Student: The target is hydroxyisourate hydrolase from Actinomycetes: MVLSVEVVDCSFGMAAADVGVVLTRQVGLRWRELASGRTGTDGRLAIWTEPTIDAGIYQLAVDLDGYYSILGAVPLHPRAVVEFRVADPDADLHLPLMVTSNSYLSYRGCG

The starting antibody Fv, numbered sequentially along each chain, is: VH: EVQLVESGGGLVQPGGSLRLSCAASGFNIRDNHIHWVRQAPGKGLEWVAKINLLLSTTYYADSVKGRFTISADTSKNTAYLQMNSLRAEDTAVYYCSREFLTDRGDAFDYWGQGTLVTVSS VL: DIQMTQSPSSLSASVGDRVTITCRASQDIGDYLAWYQQKPGKAPKLLIYSADTLQSGVPSRFSGSRSGTDFTLTISSLQPEDFATYYCQQSSDNDGYTFGQGTKVEIK

This is the structural model for those sequences.
């Protein structure tokens, strides 16, 4: 399965490049990091590319402080954190994130 | 080829300050987690601090919280440990290390040679 | 904080002996335990992570195992280069890491 992320900076209408992203999975009361990376010049990252992933509850953490500091801004959200469920461990999942300095929006993309 | 080199250790009086450096080569710290671990003379290992440069987050052991600050300069590929309000019990060899992440836990796969900090009146 | 109780604090052994070192966690840490070797004046070296997985380049005479909250490092046939201090370390919490107090393995 491929879990992919896309970060779009809606303040400037452009892909958010070089944005740090961390994938964690819930294990009991704790969150355990599985993978990390940075978005490419197209704002995209395939953060999980193994054949399968465990079913469960996951989080993506996206570094908005890091991204906006380069642009000279202090974002309202230092990180965007998106909690989501993986029910079918073999099905691909695409998670676009639209950001501004004062907001973010997450949804399931058509992938 | 992966290398971590600590520097900045020395003798300091109680209540004093010192800044340690951890210069990395063979990998980019911006994509990694960097830790400080210390070892008092003749004693065991004690974790001190962590920086996650992918999320710009920091974590500290209770024994140093409020006194120590971990930071990094990614343009120099270098992490730092600012130590304030130093106490005799902070006397140790300070190592920096790189975190190796798995879905079943973390470990420290590369370590520097260490730098000695002595806090003595 | 999660405490790691390591035993014994030291042991004497001969080349070729089977050596066993134990760590007990104060609470359930799953498989999130690593073992390190440290020689005098040197930095620690990773041997085993995830309780039972050998780090690349580590000899197969080293093995790790878990039973509940008890973790064991075994050296099946001790070699001269294995005389060192060994540490376990838990990593079940991203903001709290704890080492055992160490086990010194000495030549008999």
């Amino acid at each position: 399965m491929v879990l992919s992320v896309e970060v779009v900076d809606c303040s400037f209408g452009m892909a958010a490049a070089d944005v740090g992203v961390v994938l964690t999975r819930q294990v009991g009361l704790r969150w355990r990091e599985l993978a990390s990376g940075r978005t490419g010049t197209d704002g995209r990252l395939a953060i999980w590319t193994e054949p399968t992933i465990d079913a469960g509850i996951y989080q993506l953490a996206v570094d908005l402080d890091g991204y906006y500091s380069i642009l000279g801004a202090v974002p309202l959200h230092p990180r965007a954190v998106v909690e989501f469920r993986v029910a079918d461990p073999d099905a691909d999942l695409h998670l676009p994130l639209m950001v501004t300095s004062n907001s973010y929006l997450s949804y399931r993309g058509c992938g | 080829e992966v290398q971590l080199v600590e520097s900045g250790g020395g003798l300091v009086q109680p209540g004093g300050s010192l800044r340690l450096s951890c210069a990395a080569s063979g990998f980019n710290i911006r994509d990694n987690h960097i830790h400080w671990v210390r070892q008092a003379p003749g004693k065991g290992l004690e974790w001190v601090a962590k920086i996650n440069l992918l999320l710009s987050t920091t974590y500290y052991a209770d024994s140093v919280k409020g006194r120590f600050t971990i930071s990094a300069d990614t343009s120099k590929n270098t992490a730092y440990l600012q130590m304030n309000s130093l106490r005799a019990e902070d006397t140790a060899v300070y190592y920096c290390s790189r975190e190796f992440l798995t879905d079943r836990g973390d470990a420290f796969d590369y370590w520097g040679q260490g730098t000695l900090v002595t806090v003595s009146s | 904080d999660i405490q790691m109780t390591q035993s014994p604090s030291s042991l004497s052994a001969s080349v070729g002996d089977r050596v066993t070192i134990t760590c007990r966690a104060s609470q359930d840490i799953g498989d999130y335990l690593a073992w390190y070797q440290q020689k005098p004046g040197k930095a620690p070296k990773l041997l085993i992570y995830s309780a039972d997985t050998l780090q690349s380049g580590v000899p197969s005479r080293f093995s790790g195992s878990r039973s509940g909250t008890d973790f064991t490092l075994t050296i099946s046939s001790l070699q001269p280069e294995d005389f060192a201090t060994y540490y376990c370390q838990q990593s079940s919490d991203n903001d709290g890491y704890t080492f055992g107090q160490g086990t010194k393995v000495e030549i008999k």

Tutor: Every structure and binding effect here is a computer prediction, not a measurement.

Student: What does heavy L54I + light G30Y + light N94D do? Heavy L54 rests against target G37 and R38, light G30 has no steady contact, and light N94 hydrogen-bonds to the backbone of target W31.

Tutor: This mutant is predicted to be advantageous and becomes the current lead. Heavy I54 settles against target G20, V21, V22 and S36, and light Y30 reaches target V27. The added nonpolar contact may outweigh several lost hydrogen bonds and light D94's proximity to acidic target E33, though no swap is isolated.

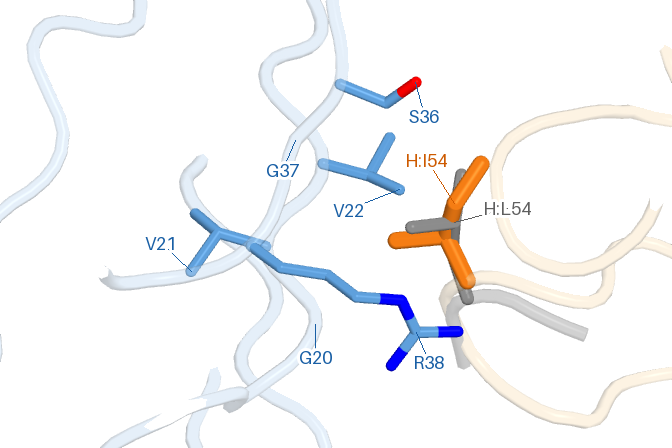
Heavy L54I beside target G20 to V22 and S36 to R38, with the old side chain gray, the new orange and the target blue. Each close-up shows one of several predicted models, with close polar atoms joined by dashes; the text counts only contacts that most of the models share.

Student: And heavy R30N + heavy D106E? Heavy R30 forms a salt bridge with target D18 and lies along target R38, bonding to it through the backbone. Heavy D106 pairs with target R32.

Tutor: The pair is predicted to be severely damaging, leaving no reliable binding arrangement. Asparagine cannot supply the positive charge for target D18, and the longer glutamate may fit poorly. Either could contribute.

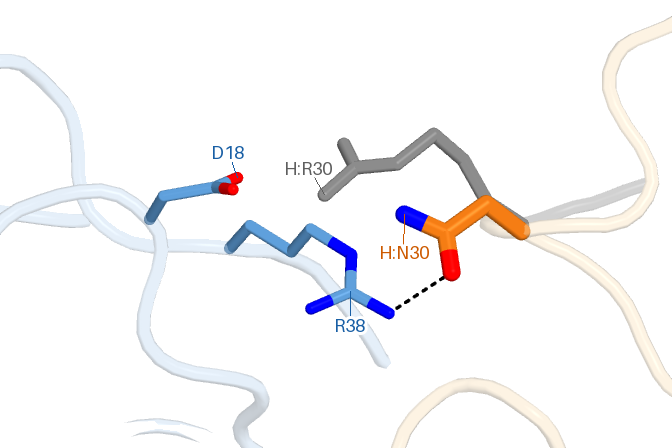
Heavy R30N with target D18 and R38.

Student: How about heavy R30Y + heavy I54D + light Q27Y? Heavy R30 pairs with target D18, heavy I54 covers the patch around target V22, and light Q27 hydrogen-bonds to target R30.

Tutor: Severely damaging is the prediction, and the antibody has no dependable placement. Removing a salt bridge while putting a charge against valines is a plausible cause.

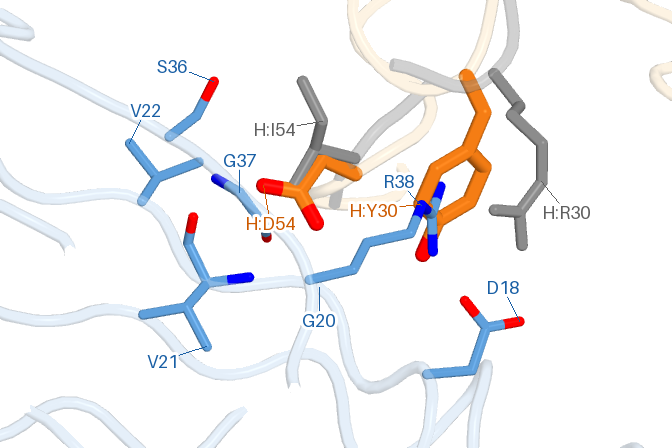
Heavy I54D and R30Y laid onto the earlier pose, near target D18, V22 and R38.

Student: What about heavy I54L + heavy D103L? Heavy I54 sits on that same patch, and heavy D103 touches target W48.

Tutor: It is predicted to be damaging. Heavy L103 touches target L34 as well as W48, but heavy L54 shifts to target S36, G37 and R38, leaving the valines. Isoleucine, which branches nearer the backbone, may fit that patch better, although the other swap could share the blame.

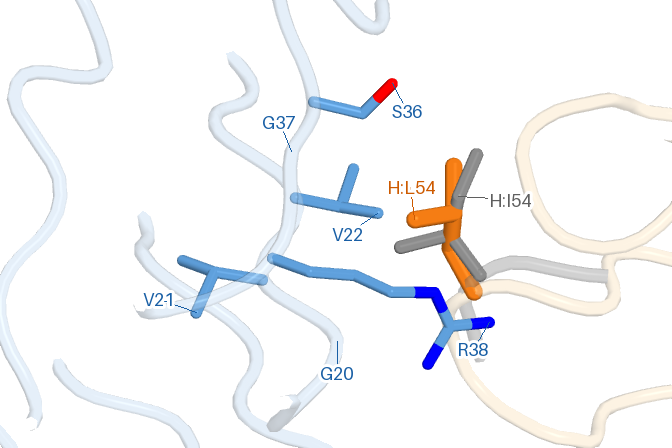
Heavy I54L with target G20 to V22 and S36 to R38.

Student: Take heavy L53Y + heavy G105D. Heavy L53 has a backbone hydrogen bond with target R38, and heavy G105 just grazes target R32.

Tutor: These swaps are predicted to be severely damaging, with no credible docked structure. An acid near arginine sounds attractive, but the loop may need glycine's flexibility, or tyrosine may be too bulky.

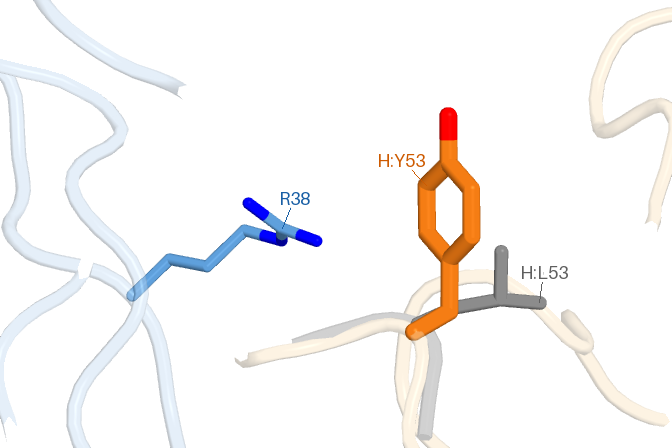
Heavy L53Y beside target R38.

Student: What happens with heavy L53F + light Y30D? Heavy L53 makes that backbone bond, and light Y30 leans on target V27.

Tutor: The mutant is predicted to be damaging. Heavy F53 keeps the bond, so a ring can be accommodated there. Light D30 loses hold of target V27, and light Q27 loses its bond to target R30. The missing tyrosine contact is a likely cost.

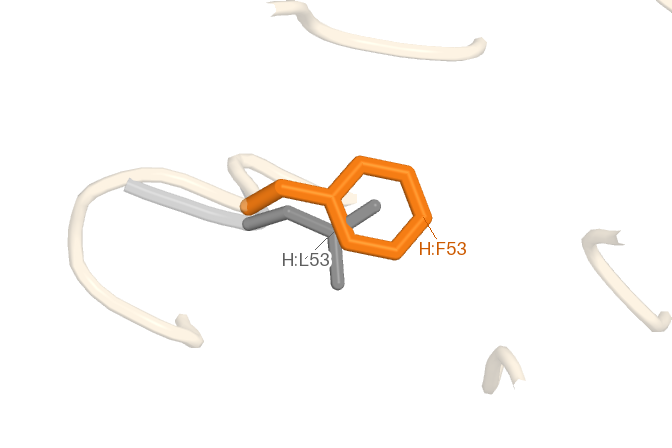
Heavy L53F, with no target residue close enough to draw.

Student: And heavy D103E + light S92F? Heavy D103 touches target W48, while light S92 only brushes target R30.

Tutor: This combination is predicted to be advantageous, making it the current lead. Heavy E103 stays against target W48 and adds a backbone hydrogen bond with target R25. Light F92 spreads over target V27, R30 and R32, though light Q27's bond is lost. Arginine's long stem and flat tip offer good surfaces for a ring, but either swap may drive the gain.

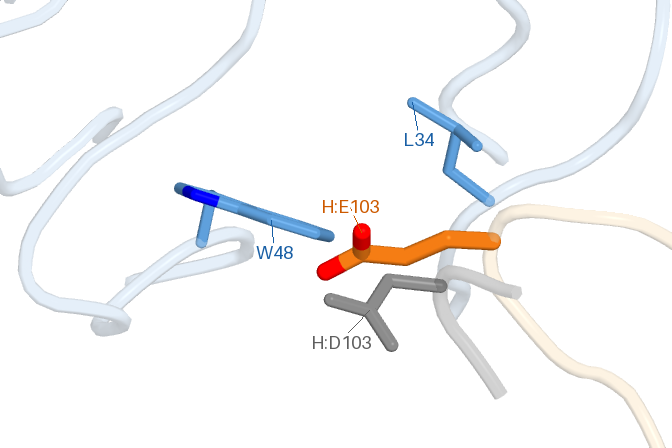
Heavy D103E with target L34 and W48.

Student: What of light D93S + light D94G? In the current lead, light D93 forms a salt bridge with target R30, and light D94 with target R30 and R32.

Tutor: They are predicted to be tolerated, with no real change, so the current lead stays. Light S93 makes a backbone hydrogen bond with target R30, and light G94 hardly reaches target R32. The salt bridges seem dispensable, perhaps because water competes for those charges.

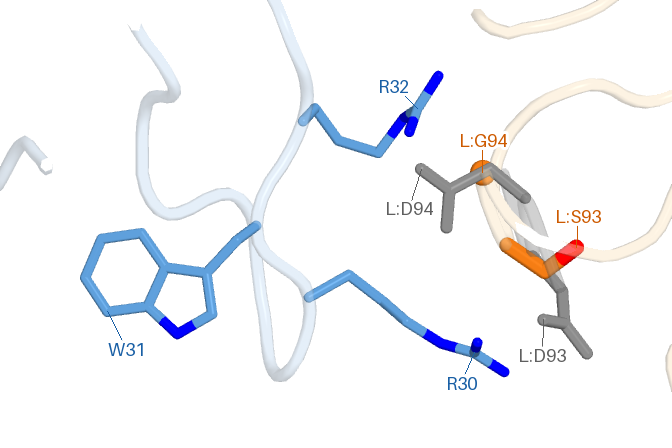
Light D93S and D94G with target R30, W31 and R32.

Student: How does heavy L53P + heavy I54N fare? Heavy L53 bonds to target R38, and heavy I54 contacts target G20, V21, V22 and S36.

Tutor: It is predicted to be damaging. Heavy P53 has no steady contact, and heavy N54 leaves the valines to hydrogen-bond with target R38. That arginine loses its contacts with heavy R30 and its salt bridge to heavy D31. Proline may reshape the loop, and the new polar bonds apparently do not repay the losses.

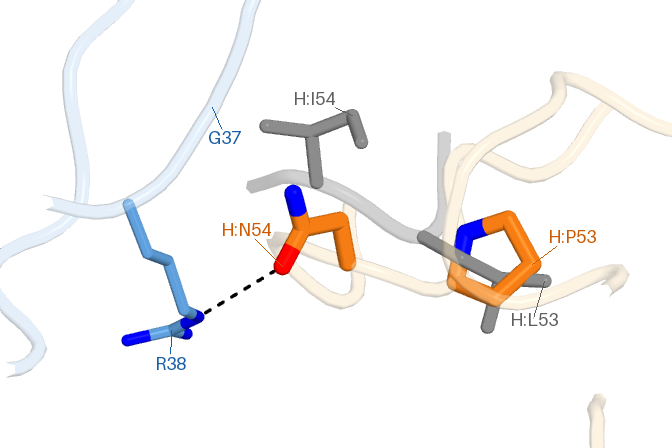
Heavy I54N and L53P near target G37 and R38, with the old binder laid onto the new pose.

Student: Consider heavy H33F + heavy D106N. Heavy H33 touches and hydrogen-bonds to target E33, and heavy D106 has a salt bridge with target R32.

Tutor: The prediction is advantageous, and both swaps enter the current lead. Heavy F33 still lies against target E33, heavy N106 bonds to that residue's backbone, and heavy K50 gains a salt bridge with it. Heavy E99 no longer sits near it, though light D94 does. Better surroundings for this target acid may explain the joint gain.

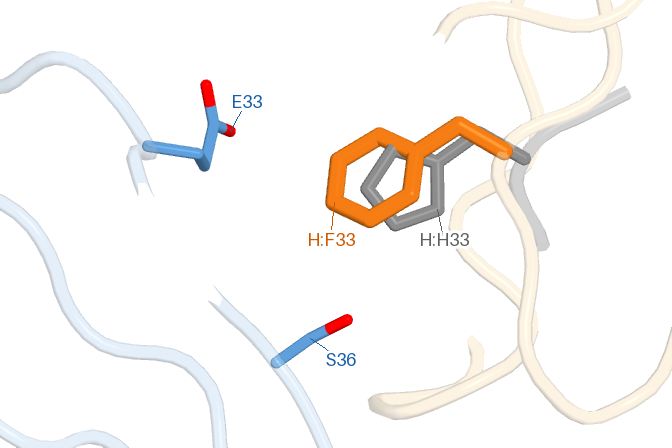
Heavy H33F with target E33 and S36.

Student: And light D52S + light S91D? Light D52 has no steady contact, and light S91 has a backbone hydrogen bond with target R32.

Tutor: This mutant is predicted to be tolerated, about level with the current lead, which stands. Light S52 still makes no lasting contact, and light D91 keeps the bond, which probably depends little on the side chain.

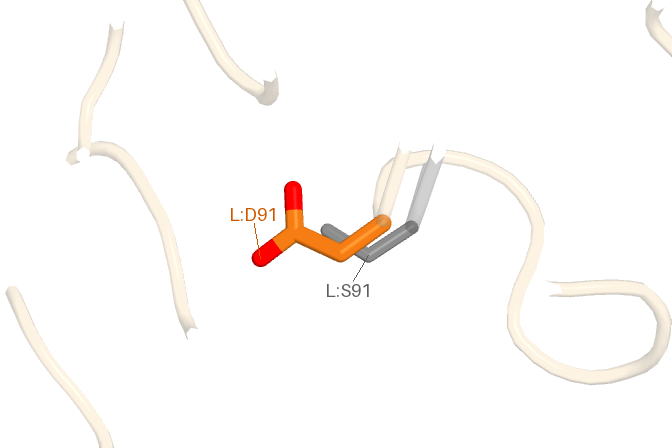
Light S91D, with no target residue near enough to show.

Student: What about heavy R30E + heavy T102L? Heavy R30 pairs with target D18, while heavy T102 skims target E33 and L34.

Tutor: Together they are predicted to be severely damaging, and no trustworthy complex emerges. Reversing the charge would set an acid against target D18, a likely source of repulsion, though the leucine cannot be cleared.

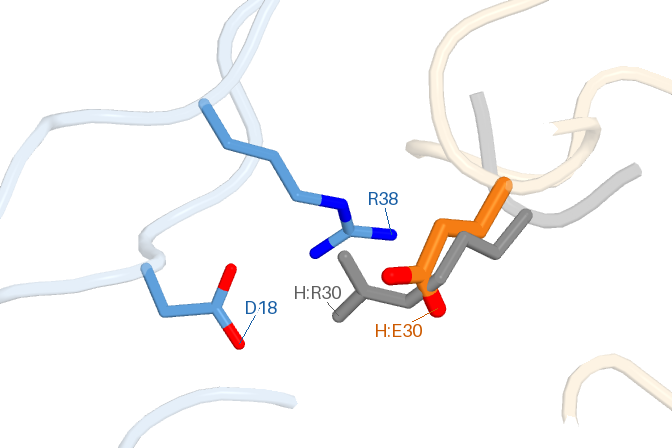
Heavy R30E with target D18 and R38.

Student: Then heavy F33D + heavy I54L + light F92S? Heavy F33 touches target E33, heavy I54 the V22 patch, and light F92 target V27, R30 and R32.

Tutor: This set is predicted to be severely damaging, with the antibody's position left uncertain. It would bring an acid up to target E33, remove the ring across the arginines and restore a leucine that earlier sat off the valines. These costs may add up.

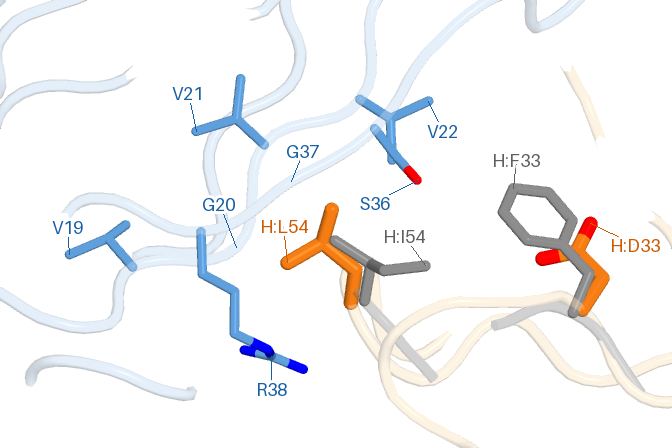
Heavy I54L and F33D laid onto the earlier pose, near target V19 to V22 and S36 to R38.

Student: How about heavy I29V + light S91L + light F92L? Heavy I29 has no steady contact. Light S91 and F92 both make backbone bonds with target R32, and light F92 also covers target V27, R30 and R32.

Tutor: The swaps are predicted to be tolerated, making little difference, and are not carried forward. Heavy V29 remains out of contact, both backbone bonds survive, and light L92 covers the same residues. Nonpolar bulk seems sufficient there, with or without a ring.

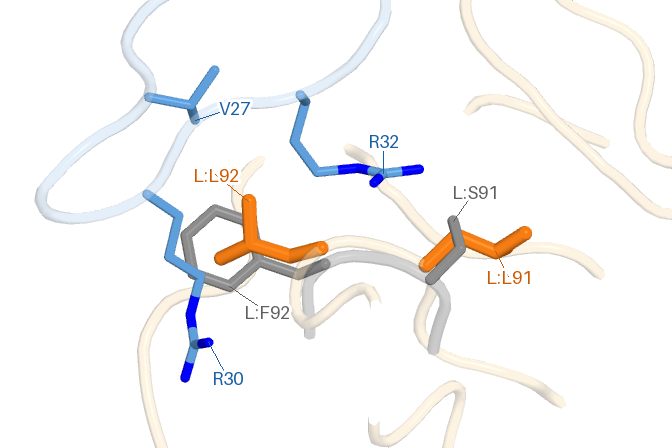
Light F92L and S91L with target V27, R30 and R32.

Student: And heavy R30N + heavy L53Q? Heavy R30 pairs with target D18, and both old residues have backbone bonds with target R38.

Tutor: This mutant is predicted to be damaging. Heavy N30 hydrogen-bonds to target R38 but gives up the D18 salt bridge, while heavy Q53 only glances off target R38. Both losses may count. A complex is still modelled, so heavy R30N need not cause a collapse on its own.

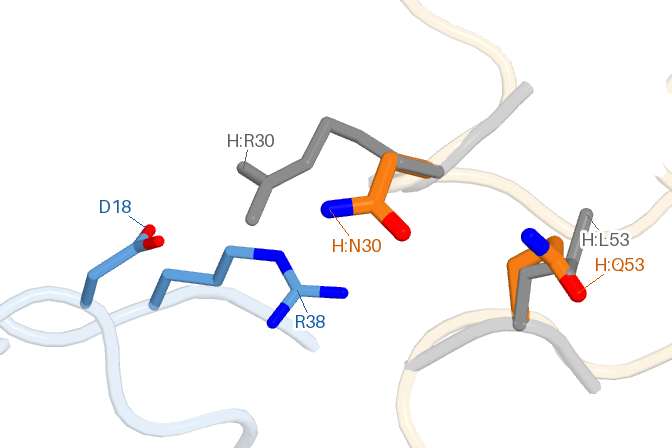
Heavy R30N and L53Q with target D18 and R38.

Student: Which design comes out best overall?

Tutor: The current lead, carrying heavy H33F + L54I + D103E + D106N and light G30Y + S92F + N94D. It is predicted to be strongly advantageous over the start, with a confidently modelled interface: VH: EVQLVESGGGLVQPGGSLRLSCAASGFNIRDNFIHWVRQAPGKGLEWVAKINLILSTTYYADSVKGRFTISADTSKNTAYLQMNSLRAEDTAVYYCSREFLTERGNAFDYWGQGTLVTVSS VL: DIQMTQSPSSLSASVGDRVTITCRASQDIYDYLAWYQQKPGKAPKLLIYSADTLQSGVPSRFSGSRSGTDFTLTISSLQPEDFATYYCQQSFDDDGYTFGQGTKVEIK

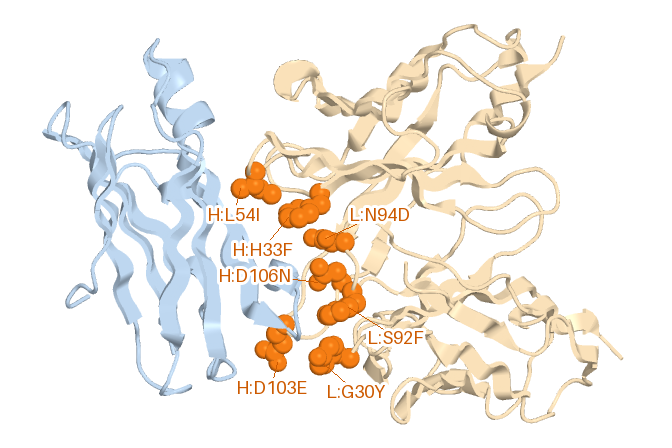
The whole final complex, target pale blue and binder pale orange, with side chains that differ from the start as orange spheres.

Student: So what does this target want from a binder?

Tutor: The predictions favor nonpolar cover for its exposed strands, with a few well-placed charges, bearing in mind that swaps always come in groups. On the heavy chain, that means R30 and D31 pairing with target D18 and R38, L53 keeping its backbone bond, and I54 and L55 covering the area around target V22. Heavy F33, K50, L101 and N106 surround target E33, while heavy E103 meets target R25 and W48.

On the light chain, they favor Y30 against target V27, Y32 against target R32, and phenylalanine or leucine at 92 across target V27, R30 and R32. Light 52, 91, 93 and 94 appear permissive.

They weigh against losing heavy R30's positive charge, replacing heavy L53 or I54, and putting acids at heavy 33, heavy 105 or light 30.